# Mutating a minibinder against a winged helix DNA-binding protein

The target is a winged helix DNA-binding protein from Bacillota.

Target sequence: MDKRQLRDRLTASLSRLYEGEAFACLAEFLQGEICALYHLSQSCGAGMNPSTLSEKLRVSRSRITATLSALRRKGFVTLKGSEDDRRRVWVTLTPEGAEFLRRKQQKVEEYFDRLVEGLGEANVMDLIRLIDLSTQIVGA

Starting binder sequence: SNGGFIAMIILFRLAVYKLYVLAMTAGIKDPEVKRLRSEFLRKSSKLSRRASRAVAAGSDDSDENAEMIAEQQEIDALFKKTIAAAKRNQ

All structures and binding effects here are computational predictions, with no experimental measurements behind them.

## A66L

Ala66, in the binder's third helix, rests against the target's Lys56. Is predicted binding enhanced by the A66L mutation?

No, it is essentially unaltered. Leucine keeps that contact and also reaches the target's His39 and Leu57, so the site seems to tolerate bulk without rewarding it. The starting design remains the reference, the best design so far, on which each mutant is built and against which it is judged.

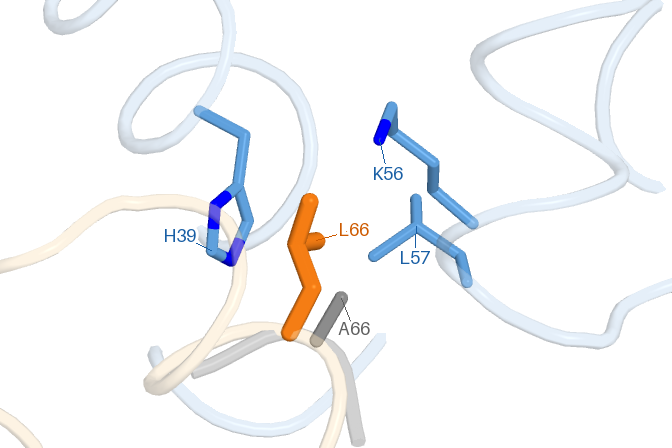
A66L beside His39, Lys56 and Leu57, with the old side chain gray, the new one orange and target residues blue. The close-ups each come from a single predicted structure, whose polar contacts are dashed; the description keeps to bonds found in a majority of the models.

## I10K, R13M and L22Y

In the binder's first helix, Ile10 touches the target's Leu30, Arg13 lies against Phe23, Leu26, Ala27 and Leu30, and Leu22 meets Val138. Do I10K, R13M and L22Y strengthen predicted binding?

No, it gets far weaker, and the mutant cannot be placed reliably on the target. A charged lysine beside a nonpolar patch may be responsible, but the three effects cannot be separated.

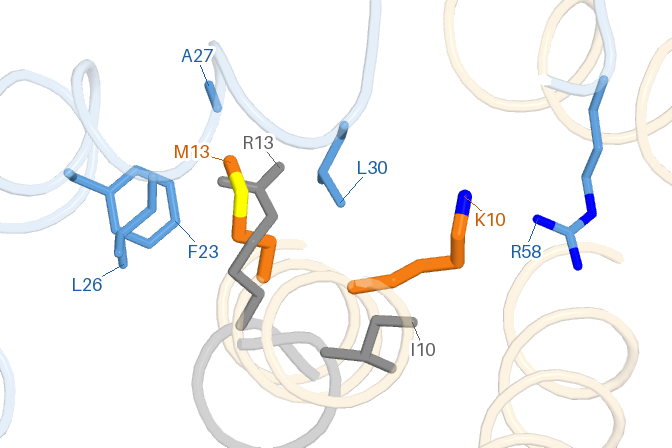
R13M and I10K near the target's Phe23, Leu26, Ala27 and Leu30.

## D63E

Asp63, in the binder's third helix, forms a salt bridge with the target's Lys56. Is D63E a predicted gain or loss for binding?

Seemingly neither. Glutamate keeps the bridge, probably because the flexible lysine can accommodate either length of acid. Asp63 stays.

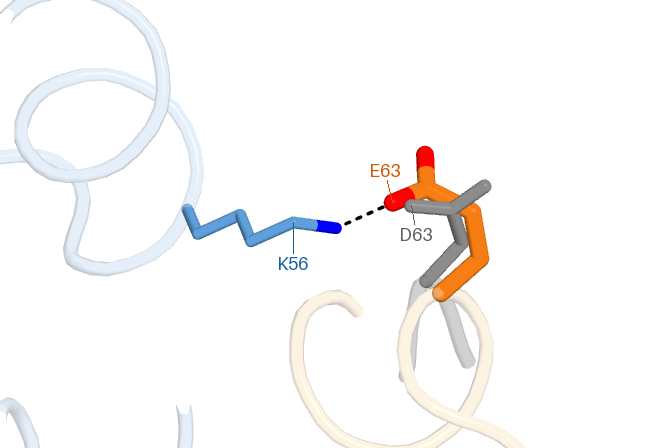
D63E with the target's Lys56.

## I9H, L19A and Q73R

The binder's Ile9 sits among the target's Leu26, Phe29, Leu30 and Val108. Its Leu19 touches target Leu14, and its Gln73 hydrogen-bonds to the Leu30 backbone. Do I9H, L19A and Q73R leave predicted binding intact?

No, they impair it severely, and no dependable bound arrangement emerges. Burying a polar histidine among greasy residues is a plausible cause, though shortening Leu19 or replacing Gln73 could also matter.

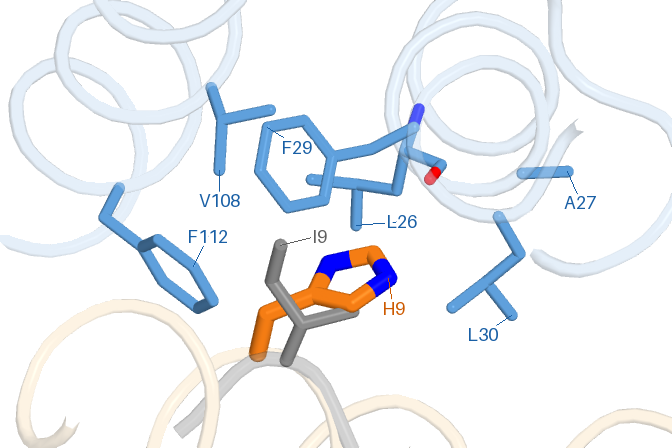
I9H among the target's Leu26, Phe29, Leu30 and Val108.

## I69F

Ile69, in the binder's third helix, nestles against the target's Leu30 and Cys35. How is predicted binding affected by I69F?

Very negatively. Phenylalanine touches target Leu30 and Leu57, while binder Asp60 loses its hydrogen bond to Gln42 and binder Gln73 loses its bond to the Leu30 backbone. The ring is probably too bulky and shifts the helix. Ile69 stays.

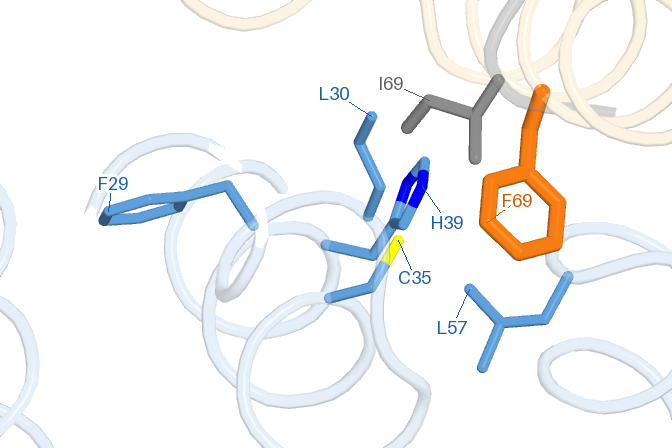
I69F near the target's Leu30, Cys35, His39 and Leu57.

## I69T

The same binder isoleucine, beside the target's Leu30 and Cys35, now becomes threonine. Is predicted binding enhanced by I69T?

Yes, it is enhanced, and this mutant becomes the reference. Thr69 contacts the target's Leu30 and Leu57 and hydrogen-bonds to His39, while binder Asn65 gains a hydrogen bond to target Gln42. A compact side chain offering both a methyl and a hydroxyl appears to suit this partly polar site.

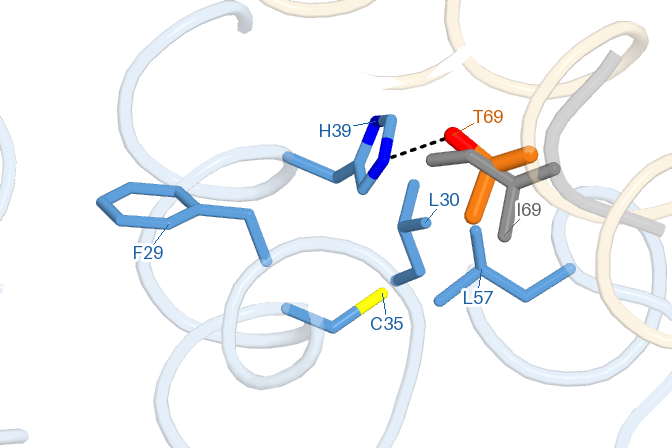
I69T with the target's Leu30, Cys35, His39 and Leu57.

## K18R

Lys18, in the binder's first helix, only grazes the target's Thr135. Does K18R strengthen predicted binding?

No, it stays about the same. Arginine merely brushes target Gly139, and binder Ala26 loses its packing against target Arg7. The charge is conserved and finds no firm partner, which may explain the indifference. The reference keeps lysine.

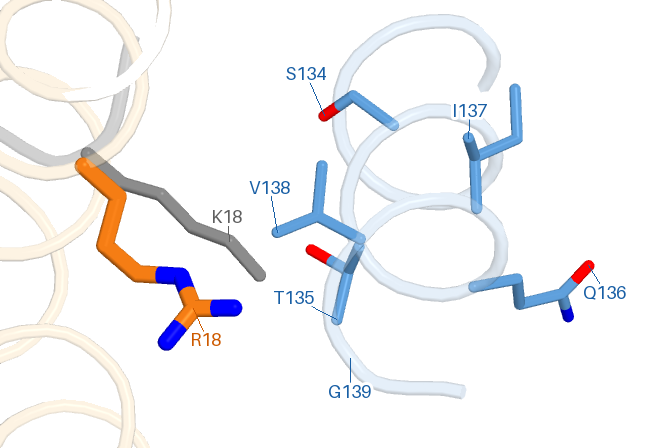
K18R near the target's Ser134, Thr135 and Gly139.

## F5L, I10S and Y17W

Along the binder's first helix, Phe5 fits among the target's Phe29, Tyr38, Gln105 and Val108, Ile10 touches Leu30, and Tyr17 meets Tyr18 and Phe23. Are F5L, I10S and Y17W a predicted gain or loss?

Seemingly a large loss, with no trustworthy model of the complex. Smaller side chains at binder positions 5 and 10 may remove useful nonpolar surface, and tryptophan may crowd its neighbors, but none is tested alone.

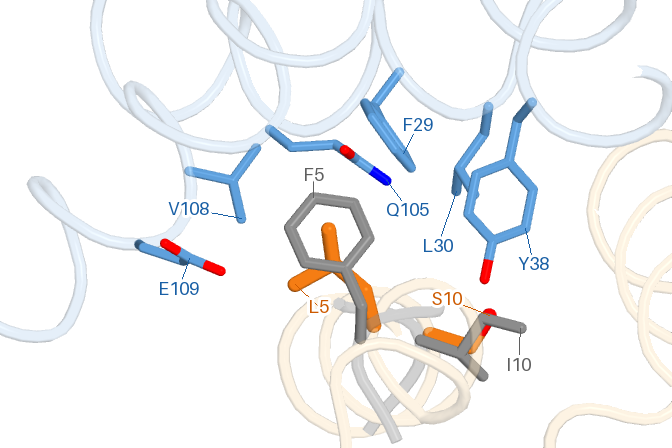
F5L and I10S near the target's Phe29, Leu30, Tyr38 and Val108.

## F12K, A26Y and S62D

The binder's first-helix Phe12 is surrounded by the target's Phe23, Leu26, Tyr111, Phe112 and Leu115. Its loop residue Ala26 touches target Arg7, and its third-helix Ser62 touches Gln42. Do F12K, A26Y and S62D leave predicted binding intact?

No, they impair it badly. Lys12 retains only the target's Leu26 and Phe112, while Tyr26 still meets Arg7. Asp62 bonds to target His39 and Lys56, but the hydrogen bonds from binder Asn65 and Thr69 disappear. A charge in the hydrophobic pocket is the likeliest problem, though competition for His39 could contribute.

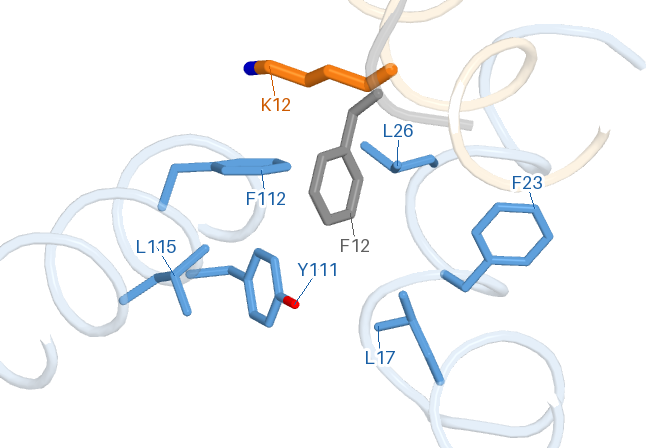
F12K among the target's Phe23, Leu26, Tyr111, Phe112 and Leu115.

## I9V, N65A and T69E

The binder's Ile9 contacts the target's Leu26, Phe29, Leu30 and Val108. Its Asn65 hydrogen-bonds to target Gln42, and its Thr69 bonds to His39 while touching Leu30 and Leu57. How is predicted binding affected by I9V, N65A and T69E?

It falls steeply. Val9 no longer reaches the target's Phe29 or Val108, Ala65 cannot bond to Gln42, and Glu69 keeps the His39 bond but leaves Leu57. Thinner packing and lost bonds to Gln42 probably add up, so the reference stands.

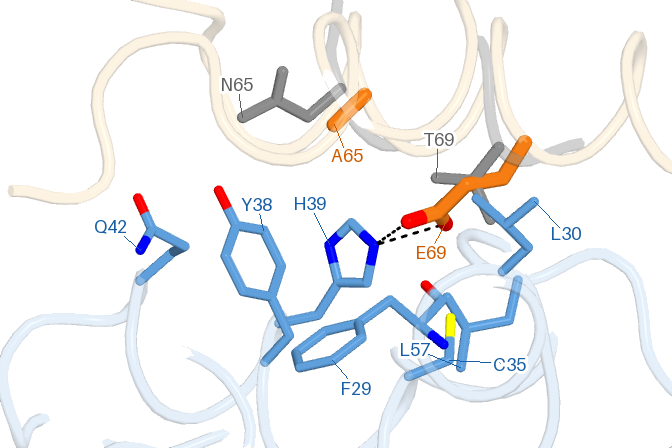
T69E and N65A near the target's Leu30, His39, Gln42 and Leu57.

## R13V, A15F and D76E

In the binder's first helix, Arg13 lies on the target's Phe23, Ala27 and Leu30, and Ala15 touches Ile131. Its third-helix Asp76 has no lasting target contact. Is predicted binding enhanced by R13V, A15F and D76E?

Yes, and all three enter the reference. Val13 covers the target's Phe23 and Leu30, Phe15 rests on Ile131, and Glu76 just brushes Gln31. Binder Ile6 also gains contact with target Phe29 and Leu30. Removing a charge from a greasy surface and enlarging a nonpolar side chain could both help, but the credit belongs to the set.

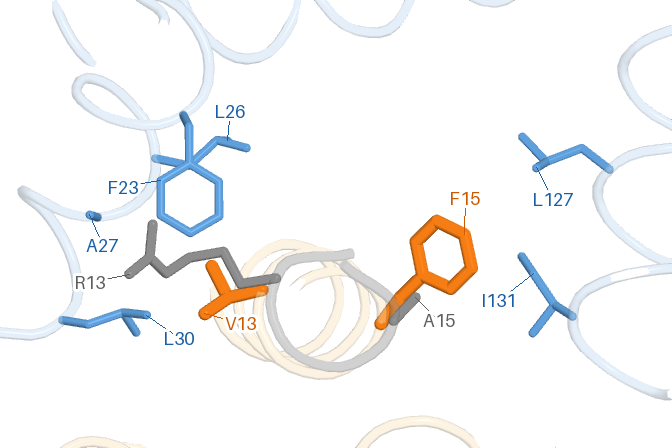
R13V and A15F with the target's Phe23, Leu30 and Ile131.

## Q72Y

Gln72, in the binder's third helix, leans on the target's Leu30. Does Q72Y strengthen predicted binding?

No, it hardly changes. Tyrosine touches the same leucine, and binder Glu71 loses a salt bridge to target Arg58. The ring apparently adds little by itself and is not kept here.

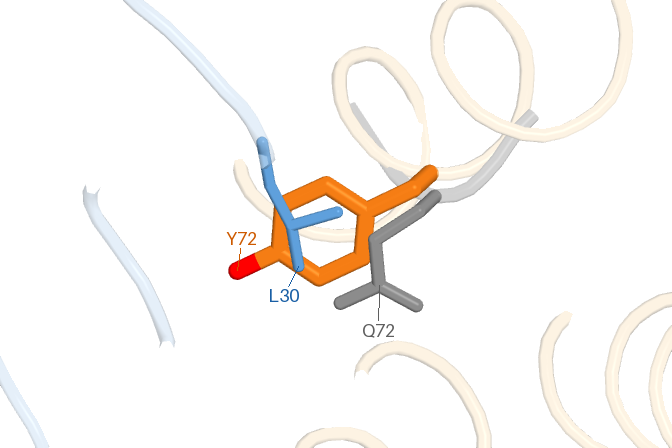
Q72Y beside the target's Leu30.

## E74S

Glu74, also in the binder's third helix, forms a salt bridge with the target's Arg58. Is E74S a predicted gain or loss?

Seemingly a wash, although serine makes no persistent target contact. The bridge may contribute little, as is common for charge pairs exposed to water. Glu74 stays.

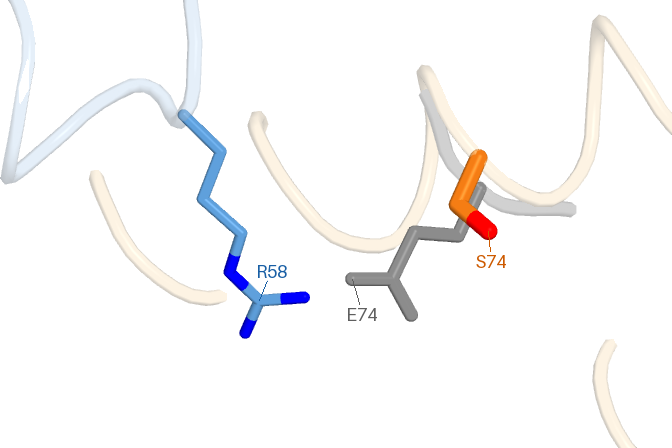
E74S and the target's Arg58.

## F5I, A23Y and E76D

The binder's Phe5 contacts the target's Phe29, Tyr38, Gln105 and Val108. Its Ala23 touches target Leu10, and its Glu76 skims Gln31. Do F5I, A23Y and E76D leave predicted binding intact?

No, they impair it. Tyr23 adds contact with the target's Arg7 and a hydrogen bond to Thr11, while Asp76 has no stable partner. Ile5 loses target Phe29, and binder Asn2 and Ile6 lose contacts too. Loosening at the start of the first helix may outweigh what the tyrosine adds.

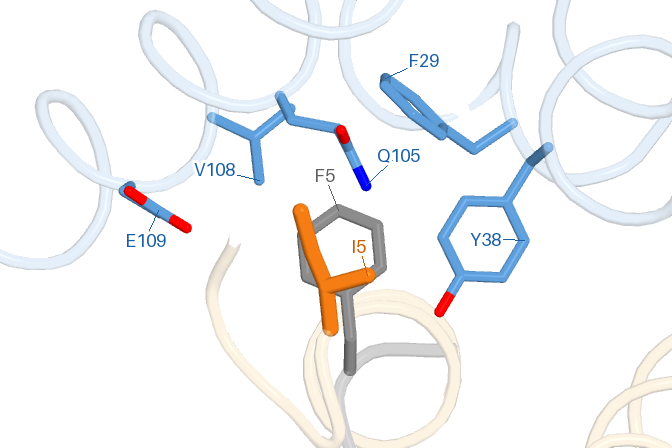
F5I near the target's Phe29, Tyr38, Gln105 and Val108.

## F12W, A26I and E74K

The binder's Phe12 now touches the target's Phe23, Leu26 and Phe112. Its Ala26 grazes target Arg7, and its Glu74 pairs with Arg58. How is predicted binding affected by F12W, A26I and E74K?

Very negatively. Trp12 adds contact with target Leu115 and a hydrogen bond to Tyr111, and Ile26 makes a backbone hydrogen bond with Arg7. However, Lys74 puts a positive charge beside target Arg58, and binder Asn2 and Asp60 lose hydrogen bonds. Since serine is tolerated at position 74, repulsion or an oversized tryptophan is a better guess than the missing salt bridge.

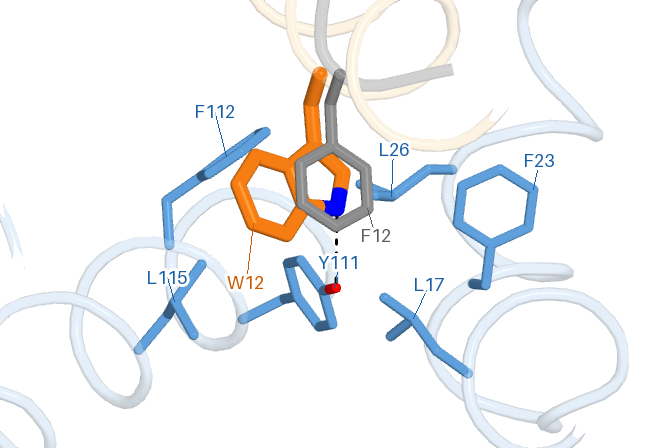
F12W among the target's Phe23, Leu26, Tyr111, Phe112 and Leu115.

## K18R, S52R and Q72Y

Neither the binder's Lys18 nor its second-helix Ser52 holds a steady target contact, while its Gln72 touches the target's Leu30. Is predicted binding enhanced by K18R, S52R and Q72Y together?

Yes, and this mutant becomes the reference. Arg18 lies against the target's Ser134 and Thr135, hydrogen-bonding to the Ser134 backbone. Arg52 forms a salt bridge with target Asp132, Tyr72 stays on Leu30, and binder Phe15 spreads onto Leu127, Leu130 and Ser134. K18R and Q72Y each did little alone, which points toward S52R or cooperation among the mutations, though S52R is never tested singly.

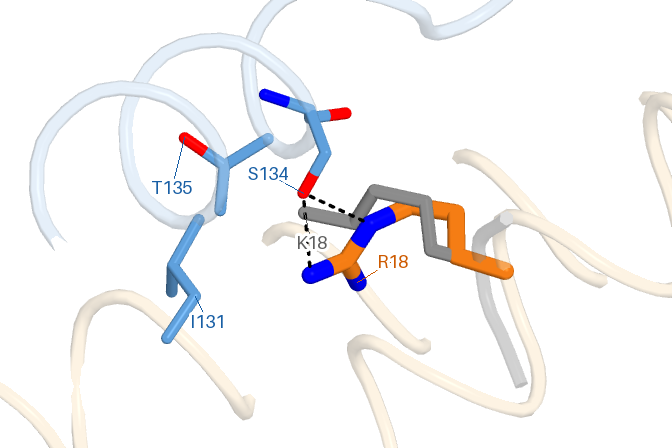
K18R with the target's Ile131, Ser134 and Thr135.

## R37V

Arg37, in the binder's second helix, makes only glancing contact with the target's last residue, Ala140. Does R37V strengthen predicted binding?

No, it gets weaker. Valine has no regular target contact, and binder Arg18 loses its packing on target Thr135. The contacts do not really explain the drop, though valine's poor fit to helices might play a part. Arg37 stays.

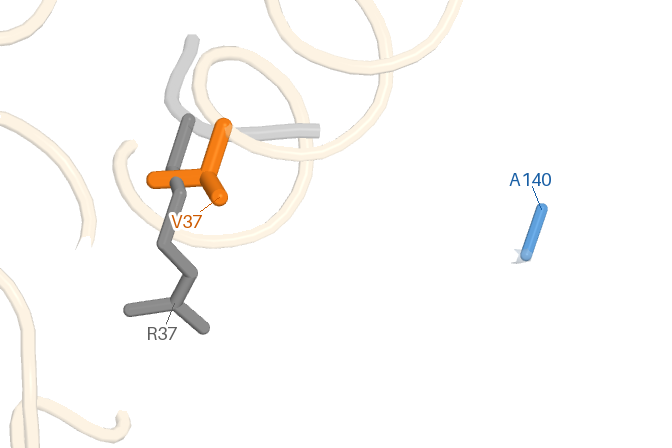
R37V near the target's Ala140.

## Y72W

The binder's Tyr72 rests on the target's Leu30. Is Y72W a predicted gain or loss?

Seemingly a loss. Tryptophan additionally reaches target Gln31, but binder Phe15 loses Leu130, and binder Arg18 and Ser45 stop packing against Thr135. Glutamine and tyrosine both fit here, so the larger ring may nudge the binder away from the target's C-terminal helix. Tyr72 stays.

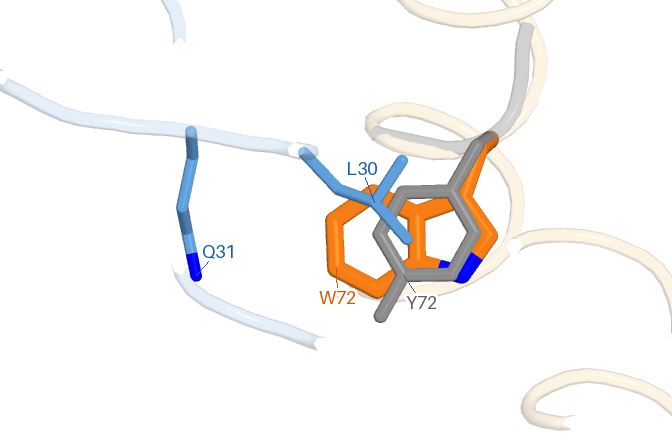
Y72W beside the target's Leu30 and Gln31.

## I10R, Y72L and Q73Y

The binder's Ile10 and Tyr72 both touch the target's Leu30, and its Gln73 hydrogen-bonds to that residue's backbone. Do I10R, Y72L and Q73Y leave predicted binding intact?

No, they impair it drastically, leaving no convincing placement on the target. Altering so much around one target leucine probably disrupts the site, but no single mutation can be blamed. The reference is unchanged.

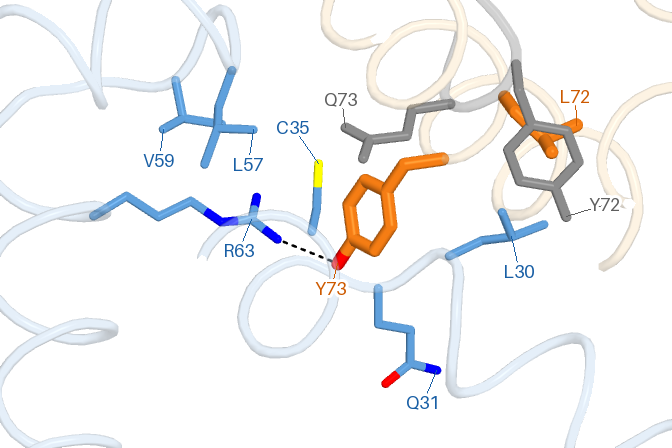
Q73Y and Y72L near the target's Leu30, Gln31 and Leu57.

## What this target wants from a binder

The best design carries R13V, A15F, K18R, S52R, I69T, Q72Y and D76E. It is predicted to bind far better than the start, with a confidently modelled interface.

Final binder sequence: SNGGFIAMIILFVLFVYRLYVLAMTAGIKDPEVKRLRSEFLRKSSKLSRRARRAVAAGSDDSDENAEMTAEYQEIEALFKKTIAAAKRNQ

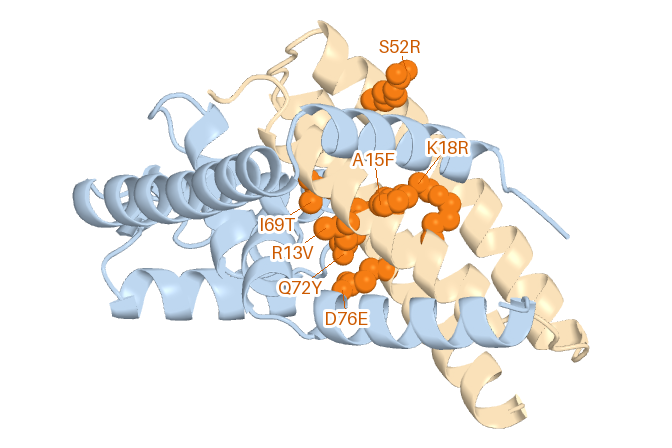
The final complex, with the target pale blue, the binder pale orange and side chains that differ from the start shown as orange spheres.

The predictions favor a largely nonpolar first helix. Binder Phe5, Ile9, Ile10, Phe12 and Val13 cover the patch formed by the target's Phe23, Leu26, Phe29, Leu30, Val108 and Phe112. Binder Phe15 covers target Leu127, Leu130 and Ile131, while Leu19 and Tyr20 meet Leu14. Evidence for these positions comes from combined mutations and modelled contacts, so individual preferences remain uncertain.

Around that core, the predictions favor well-placed polar groups. The clearest case is a small, hydroxyl-bearing threonine at binder position 69, facing the target's His39. The best design also hydrogen-bonds to target Gln42 through Asp60 and Asn65, and to the Leu30 backbone through Gln73. Its Arg18 and Arg52 engage the target's Ser134 and Asp132. Binder positions 63, 66 and 74 each tolerate the one single mutation tried there.

The predictions argue against phenylalanine at binder position 69, tryptophan at 72 and valine at 37. More tentatively, they discourage polar or charged side chains at 9, 10 and 12, and a positive charge facing the target's Arg58. Extra contacts from a larger side chain are a poor guide unless the rest of the interface stays in place.